# Designing a minibinder for a DUF1569 domain-containing protein

The target is a DUF1569 domain-containing protein from Neorhodopirellula lusitana.

Target sequence: MTRRKLNFDSLDEVIQEAQRLLASGYTRNGNWSLGQACRHMRLTIEANMDGYPWWMSITAPVRPLLRWLVLPKLLRGDSPAGLMTAGMFVPPDDMNDAEEIALLAEAVARFKGYQGRLYPHPGFGRLSHSEFERFHAMHAAHHLGFLA

Starting minibinder: GLLGDFDLDNPVDLRKFTATLIAIALYAYAVRRYGDDRDAARAAFAELFDAFFAGVDDDNDDLPPESRRRIKRYLRRLFSALQRAIDRYFERRQ

The predicted pose of the binder on its target:
């Protein structure tokens, strides 16, 4: 699969790129439509604030090793590798692109103003709000990179 | 071997290794939670592993399709090996 190398300095740029793809039309170089990518990203951002599926806490004993292996690469801006995607974060077929962009924008706005404690990521554990913001932006760059 | 030859600078091997750690954690949970009931432990492990496996293509969508097939083949072998490990765990407790 061919993937563009995108770099977002903020989550607002994620929304801007999604809106650009909607307006111009796009080619799918991966498995997901724009709406599907936006839903996946939204659910991941919401889980960071609201909690992950219960079973993902089962990985806690191995999380320090996963964090040691993966987090430095992620924070340098490398593509995410070895991250867990639970089956319930896999988006359904037949998504409405415009509706999912709007819902993602709401989740981004909520995250930017969020003052609560963020849940530890199942694969690499606790990060600060600014570190999670970078993670979410890089995660979005990964998935939007499959759309051209 | 299953656990022996990971080059963690190789992207495919890194993903096999991290997936192995996750699968071992799922195994350990299942045998601990259902320590008196082999069939329940096997079913719980299968359910958890299936939820994990359903996301594997999305977790590795930046790899060539051939590499993803190799990871999935490895994970299916790992599933079978850990199901057998559940059986051996309960045989020793009889």
């Amino acid at each position: 699969m061919t993937r563009r190398k995108l770099n977002f300095d903020s989550l607002d740029e994620v929304i801007q790129e999604a809106q650009r793809l909607l307006a111009s039309g796009y080619t799918r170089n991966g498995n997901w439509s724009l709406g599907q990518a936006c839903r996946h990203m939204r659910l991941t951002i919401e889980a960071n604030m609201d909690g992950y599926p219960w079973w993902m806490s089962i990985t806690a004993p191995v999380r320090p090793l996963l964090r040691w292996l993966v987090l430095p690469k992620l924070l340098r801006g490398d593509s995410p590798a070895g991250l867990m995607t639970a089956g319930m974060f896999v988006p359904p077929d037949d998504m409405n692109d415009a509706e999912e962009i709007a819902l993602l924008a709401e989740a981004v706005a909520r995250f930017k103003g969020y003052q609560g404690r963020l849940y530890p990521h199942p694969g690499f554990g606790r990060l600060s709000h600014s570190e999670f913001e970078r993670f979410h932006a890089m995660h979005a760059a990964h998935h939007l990179g499959f759309l051209a | 071997g299953l656990l022996g030859d990971f080059d963690l600078d190789n992207p495919v091997d890194l993903r096999k290794f991290t997936a192995t750690l996750i699968a071992i954690a799922l195994y350990a949970y299942a045998v601990r939670r259902y320590g008196d009931d082999r069939d329940a432990a096997r079913a719980a492990f299968a359910e958890l592993f299936d939820a994990f496996f359903a996301g594997v293509d999305d977790d590795n969508d930046d790899l060539p399709p051939e590499s993803r097939r190799r990871i999935k083949r490895y994970l299916r072998r790992l599933f079978s090996a850990l199901q057998r490990a559940i059986d051996r765990y309960f045989e020793r407790r009889q």

Every structure and outcome here comes from a computational prediction, and none from a laboratory measurement.

## D59E

Binder loop residue D59 lies against the target's M84 and T85 and hydrogen-bonds to T85, including its backbone. What happens when D59E lengthens this acidic side chain?

Prediction: The design is far superior by the score and becomes the parent, the best design so far and the base for further substitutions. E59 keeps the T85 bonds and adds one from its own backbone to the target's N31. Binder T18 and F52 also gain contacts, though a few others disappear. The extra reach may let the loop settle while still holding T85.

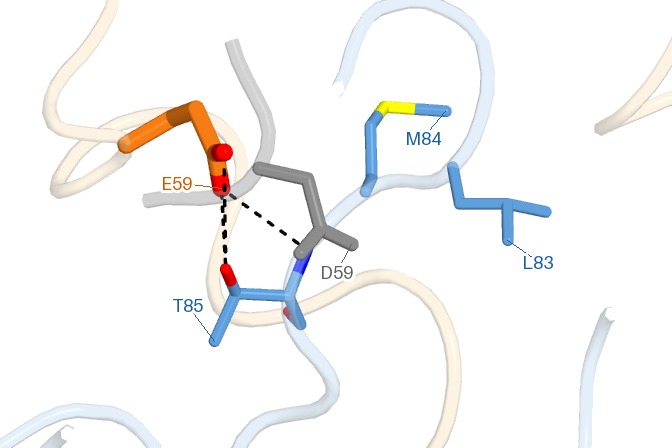
D59E near target L83, M84 and T85, with the old binder laid onto the new pose, the old side chain gray, the new one orange and target residues blue. In every panel, a dashed line is a polar contact in that particular model; the text counts only contacts that most of the models share.

## L26V

In the binder's first helix, L26 rests on the target's I58. How does the shorter valine of L26V compare?

Prediction: By the score, it is inferior to the parent. V26 only grazes I58, and although binder A25 picks up that contact, leucine's length probably gives the better hydrophobic fit.

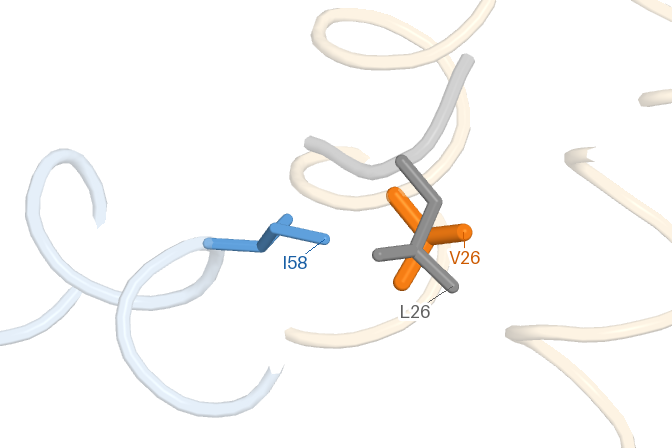
L26V beside target I58.

## F52L

F52, in the binder's second helix, presses against the target's W55 and T59. What comes of F52L, which trades the ring for a smaller hydrophobic group?

Prediction: The score rates this design inferior. L52 keeps W55 but misses T59, and binder F53 and V56 lose the target's M84. Leucine likely covers too little of the surface that the ring spans.

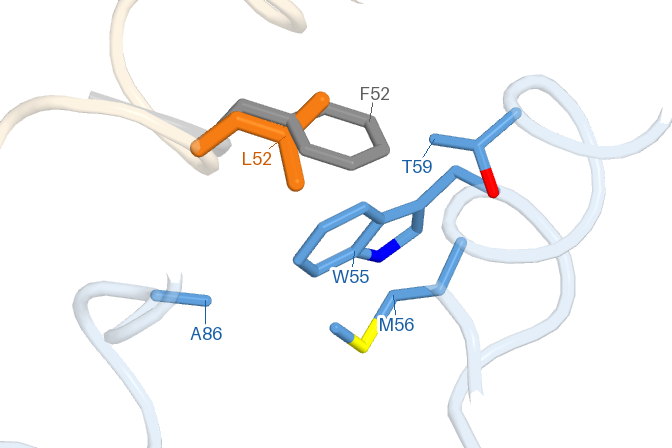
F52L with target W55, M56, T59 and A86.

## E59V

Binder E59 hydrogen-bonds to the target's T85 and, through its backbone, to N31. How does the loop respond to E59V?

Prediction: The result is far inferior by the score, and the binder can no longer be placed on the target with confidence. Valine's side chain cannot form hydrogen bonds, which may be the cause, but there are no reliable contacts to check.

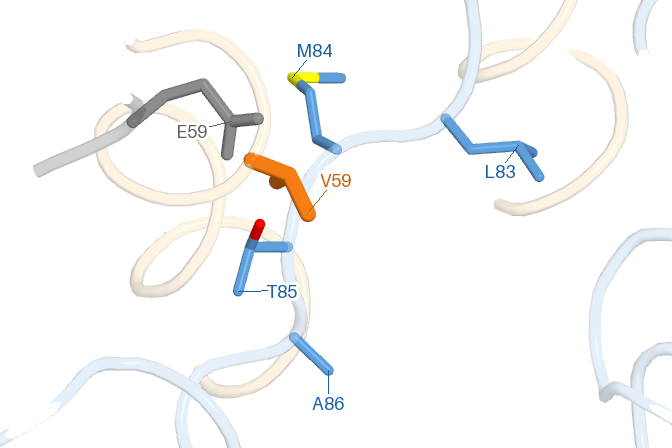
E59V laid onto the earlier design's pose, near target L83, M84, T85 and A86.

## D61T

Binder loop residue D61 only brushes the target's H142 and F146. What does removing its charge with D61T do?

Prediction: This design is superior by the score and takes over as parent. T61 still makes only faint contact, now with the target's M1 too. Elsewhere, binder L14 gains the target's V70 and binder F52 gains M56, while binder I71 loses M84. Shedding a charge from this acidic loop may help, but the local contacts offer no clear explanation.

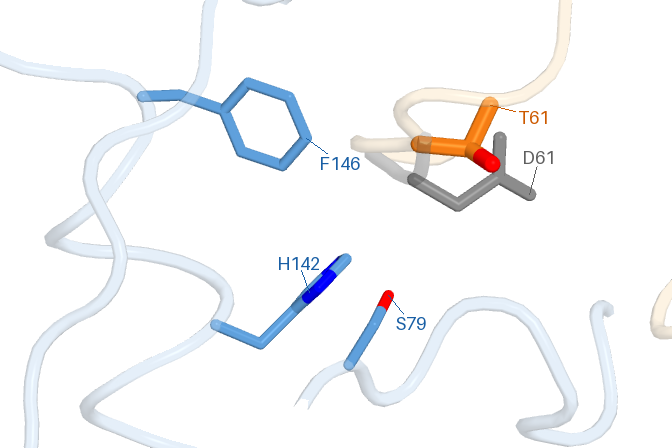
D61T near target S79, H142 and F146.

## L8Q

L8 sits in the loop before the binder's first helix, in slight contact with the target's L69 and K73. What follows when L8Q makes it polar?

Prediction: The design comes out far inferior by the score, with no dependable binding pose. Such light contacts hardly explain so large an effect. The leucine may shield the edge of the hydrophobic interface or support the binder's own fold.

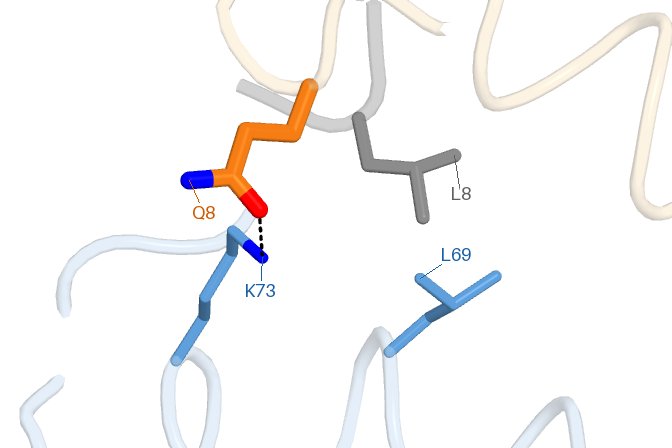
L8Q with target L69 and K73.

## E59M

In the current parent, binder E59 makes a backbone hydrogen bond to the target's N31. How does E59M, similar in length but uncharged, fare?

Prediction: It is far inferior by the score, and its placement on the target is uncertain. Methionine has the same backbone groups, so that bond alone cannot explain the result. Taken with valine, it suggests that this position needs a polar, perhaps specifically acidic, side chain.

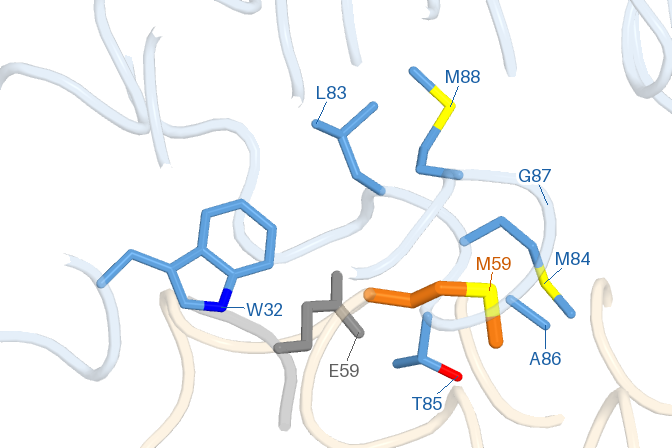
E59M laid onto the earlier design's pose, near target W32 and the stretch from L83 to M88.

## A51L

A51, in the binder's second helix, touches the target's W55. What is the effect of enlarging it with A51L?

Prediction: The score finds this design superior, so it is the new parent. L51 meets the same tryptophan and plausibly covers more of its broad ring. Binder R15 also gains contact with the target's L83, and the backbone of binder D58 now hydrogen-bonds to the target's N31.

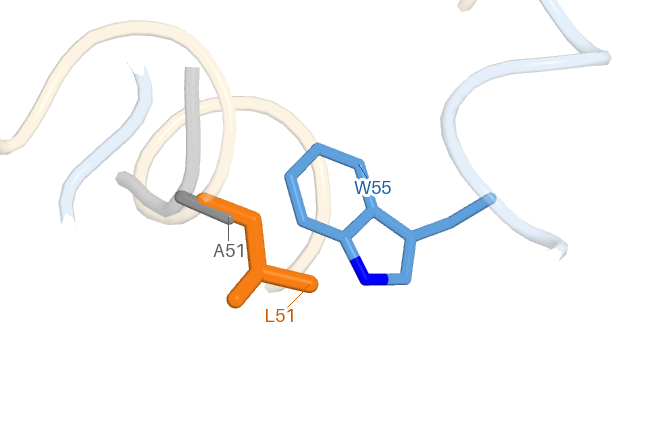
A51L beside target W55.

## L26A

Binder L26 still leans on the target's I58. Where does L26A, which leaves just a methyl group, rank?

Prediction: It is inferior by the score. A26 scarcely reaches I58, and the backbone bonds from binder G55 and D58 to the target's T85 and N31 disappear. Binder F52 now touches I58, but as with valine, a neighbor does not seem to make up for the shorter side chain.

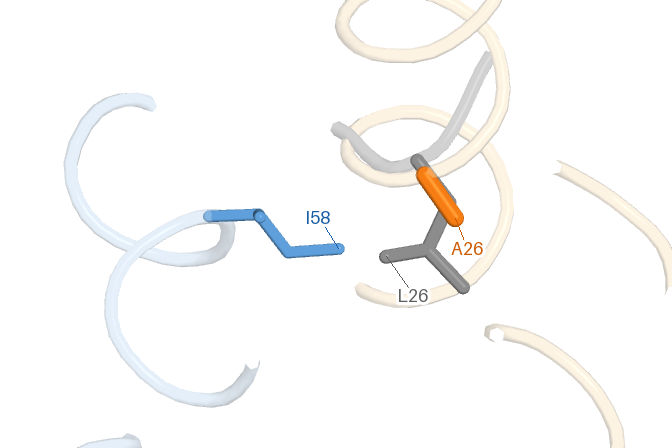
L26A beside target I58.

## K16Y

K16, in the binder's first helix, has no consistent contact with the target. Does the aromatic substitution K16Y make a difference?

Prediction: By the score, the design is far inferior. Y16 has no stable contact either, yet binder R15 loses its bond to the target's A81, and binder D58 loses its backbone bonds to the target's N31 and W32. The effect is presumably indirect, since nothing at position 16 explains it.

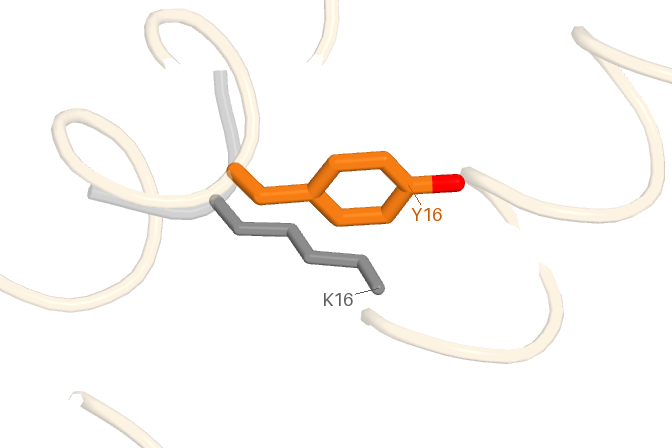
K16Y, with no target residue close enough to be drawn.

## F52V

Binder F52 now spans the target's W55, M56 and T59. What happens with the small, branched side chain of F52V?

Prediction: This design ranks as far inferior by the score. V52 reaches only W55, and binder L14, R15 and D58 each lose a contact. Valine is smaller than leucine and less suited to a helix, which may explain its greater cost.

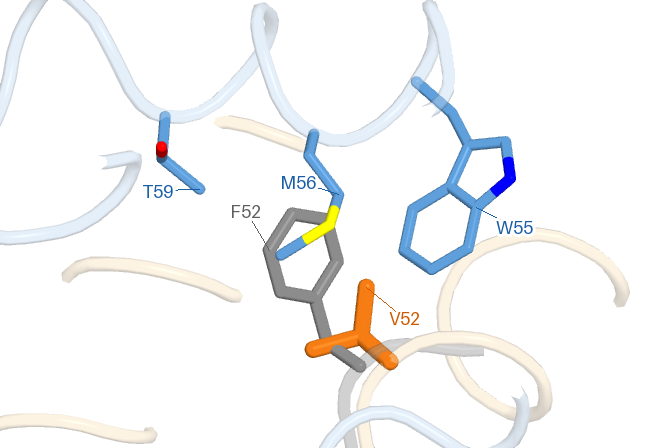
F52V with target W55, M56 and T59.

## F52Q

F52Q puts a flexible, polar side chain where the binder's ring meets the target's W55, M56 and T59. How does it compare?

Prediction: The parent stays, as this design is inferior by the score. Q52 also touches only W55. Polar glutamine costs less than hydrophobic valine, so reach and shape seem to matter here, beyond hydrophobicity alone.

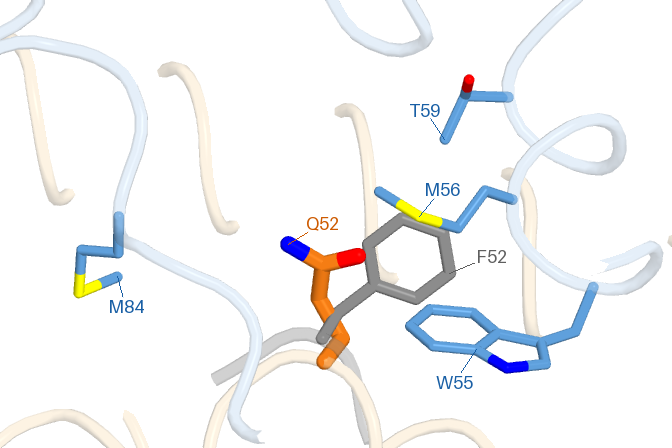
F52Q with target W55, M56, T59 and M84.

## R15S

From the binder's first helix, R15 hydrogen-bonds to the backbone of the target's A81 and lies along L83. What does shortening it with R15S do?

Prediction: The score places the design as far inferior. S15 keeps the L83 contact but not the A81 bond, and binder G55 loses its backbone bond to the target's T85. Serine is probably too short to stand in for arginine as a hydrogen-bond donor.

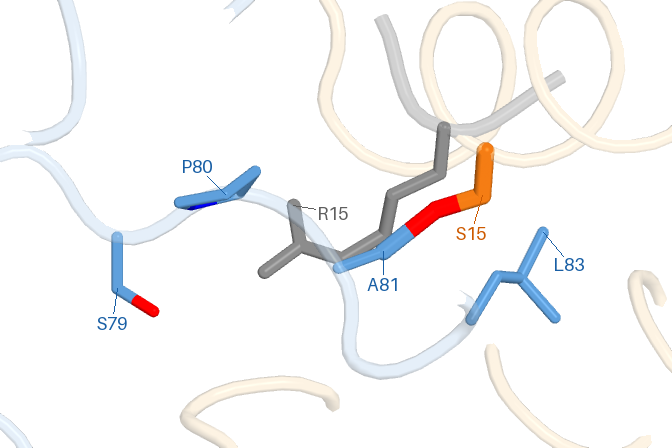
R15S near target S79, P80, A81 and L83.

## D62K

Binder loop residue D62 forms a salt bridge with the target's R3 and touches F146. What results from reversing its charge with D62K?

Prediction: The outcome is far inferior by the score. K62 puts a positive charge close to R3, likely turning attraction into repulsion. Nearby, binder N60 loses its hydrogen bond and packing with the target's H143.

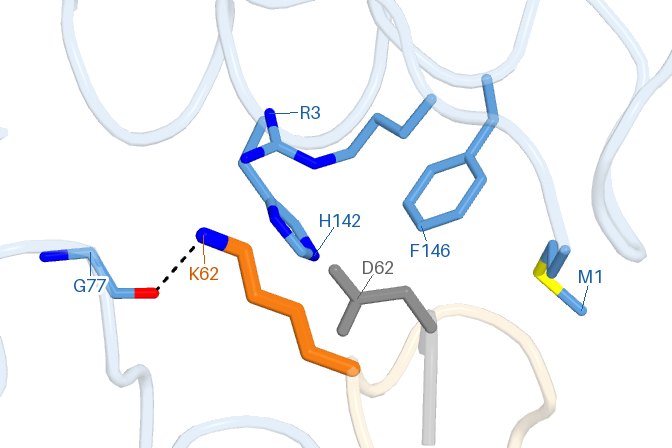
D62K near target M1, R3, H142 and F146.

## F52M

F52M offers a long, hydrophobic chain in place of the binder ring that covers the target's W55, M56 and T59. How does it fare?

Prediction: It is inferior by the score. M52 holds W55 and T59 but misses M56, and binder R15 loses its bond to the target's A81. None of the four replacements matches phenylalanine, suggesting that a broad, rigid ring fits this patch best.

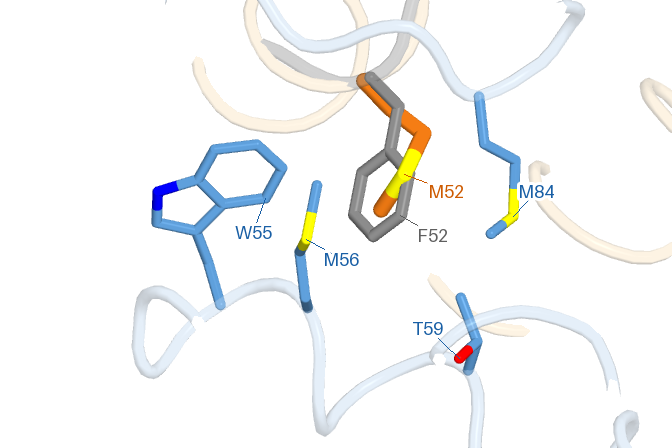
F52M with target W55, M56, T59 and M84.

## T18I

T18, in the binder's first helix, sits against the target's L66. What comes of the larger, nonpolar side chain of T18I?

Prediction: Judged by the score, the design is far inferior. I18 keeps L66 and adds the target's V70, but binder L14 loses V70, and the backbone bonds from binder G55 and D58 to the target's T85 and N31 vanish. The added bulk may crowd out a neighbor and disturb the wider fit.

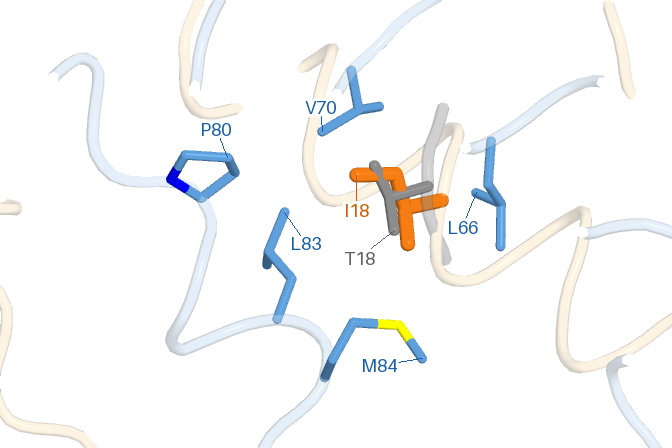
T18I with target L66, V70, P80, L83 and M84.

## R15M

Binder R15 bonds to the backbone of the target's A81 and touches L83. What happens when R15M keeps much of the length but removes the charged tip?

Prediction: The design is far inferior by the score. The binder shifts, M15 lands on the target's G82 and M84, and binder D58 and N60 each lose a hydrogen bond. Neither serine nor methionine keeps the A81 bond, so arginine's combination of reach and polarity probably helps position the binder.

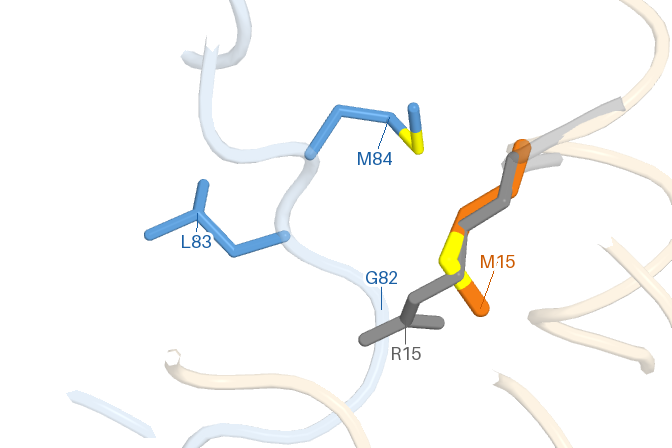
R15M near target G82, L83 and M84, with the old binder laid onto the new pose.

## L21F

L21, in the binder's first helix, nestles among the target's V62, L65 and L66. How does the aromatic ring of L21F do there?

Prediction: The score marks it inferior. F21 keeps V62 and L65, but L66 passes to binder F17, and binder D58 and N60 each lose a hydrogen bond. The flat ring seems to fit among these branched side chains less well than leucine.

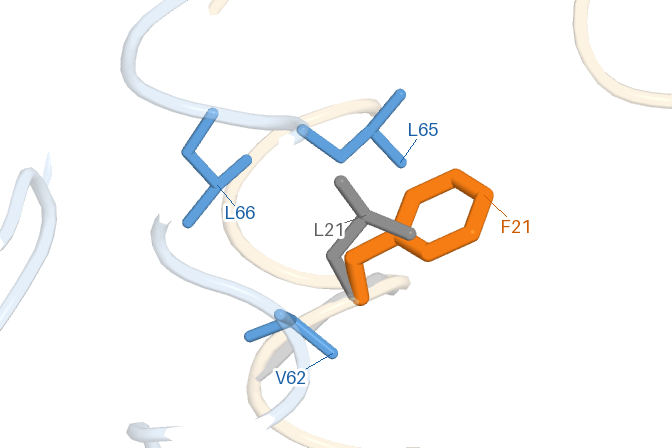
L21F with target V62, L65 and L66.

## The best design

The best design carries D59E, D61T and A51L. It is far superior to the start by the score, and its interface is predicted with confidence.

Final sequence: GLLGDFDLDNPVDLRKFTATLIAIALYAYAVRRYGDDRDAARAAFAELFDLFFAGVDDENTDLPPESRRRIKRYLRRLFSALQRAIDRYFERRQ

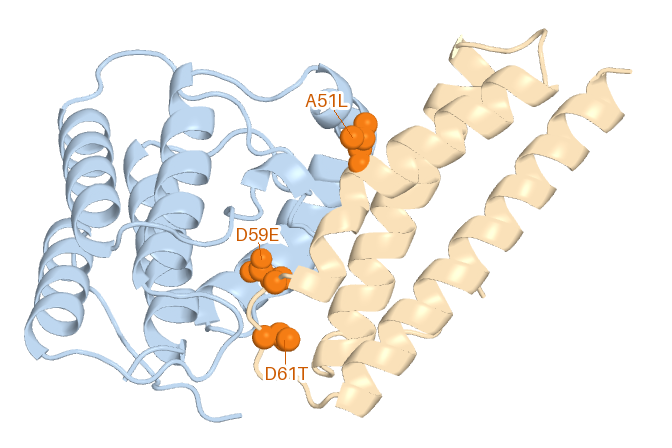
The final complex, with the target pale blue, the binder pale orange and the side chains that differ from the start as orange spheres.

## What does this target want from a binder?

The predictions favor a fitted hydrophobic face along the target's helical stretch from W54 to V70. On the binder, that means leucine at 51 against W55, phenylalanine at 52 across W55, M56 and T59, and leucine at 26 to reach I58. It also means leucine at 21 among V62, L65 and L66, a compact threonine at 18 against L66, and leucine at 8 near L69.

Beside that face, they favor polar anchors. Binder R15 bonds to the target's A81 backbone, binder E59 sits by the target's T85, and binder D62 pairs with the target's R3. Binder G55, D58 and N60, none of them varied here, add hydrogen bonds to the target's T85, N31, W32, H142 and H143. At binder position 61, threonine is preferred to aspartate.

The predictions argue against smaller side chains at binder positions 26 and 52, added bulk at 18 and 21, hydrophobic replacements at 59, loss of the arginine at 15 and a positive charge at 62. Little or no contact does not make a position free to change, as L8Q and K16Y show.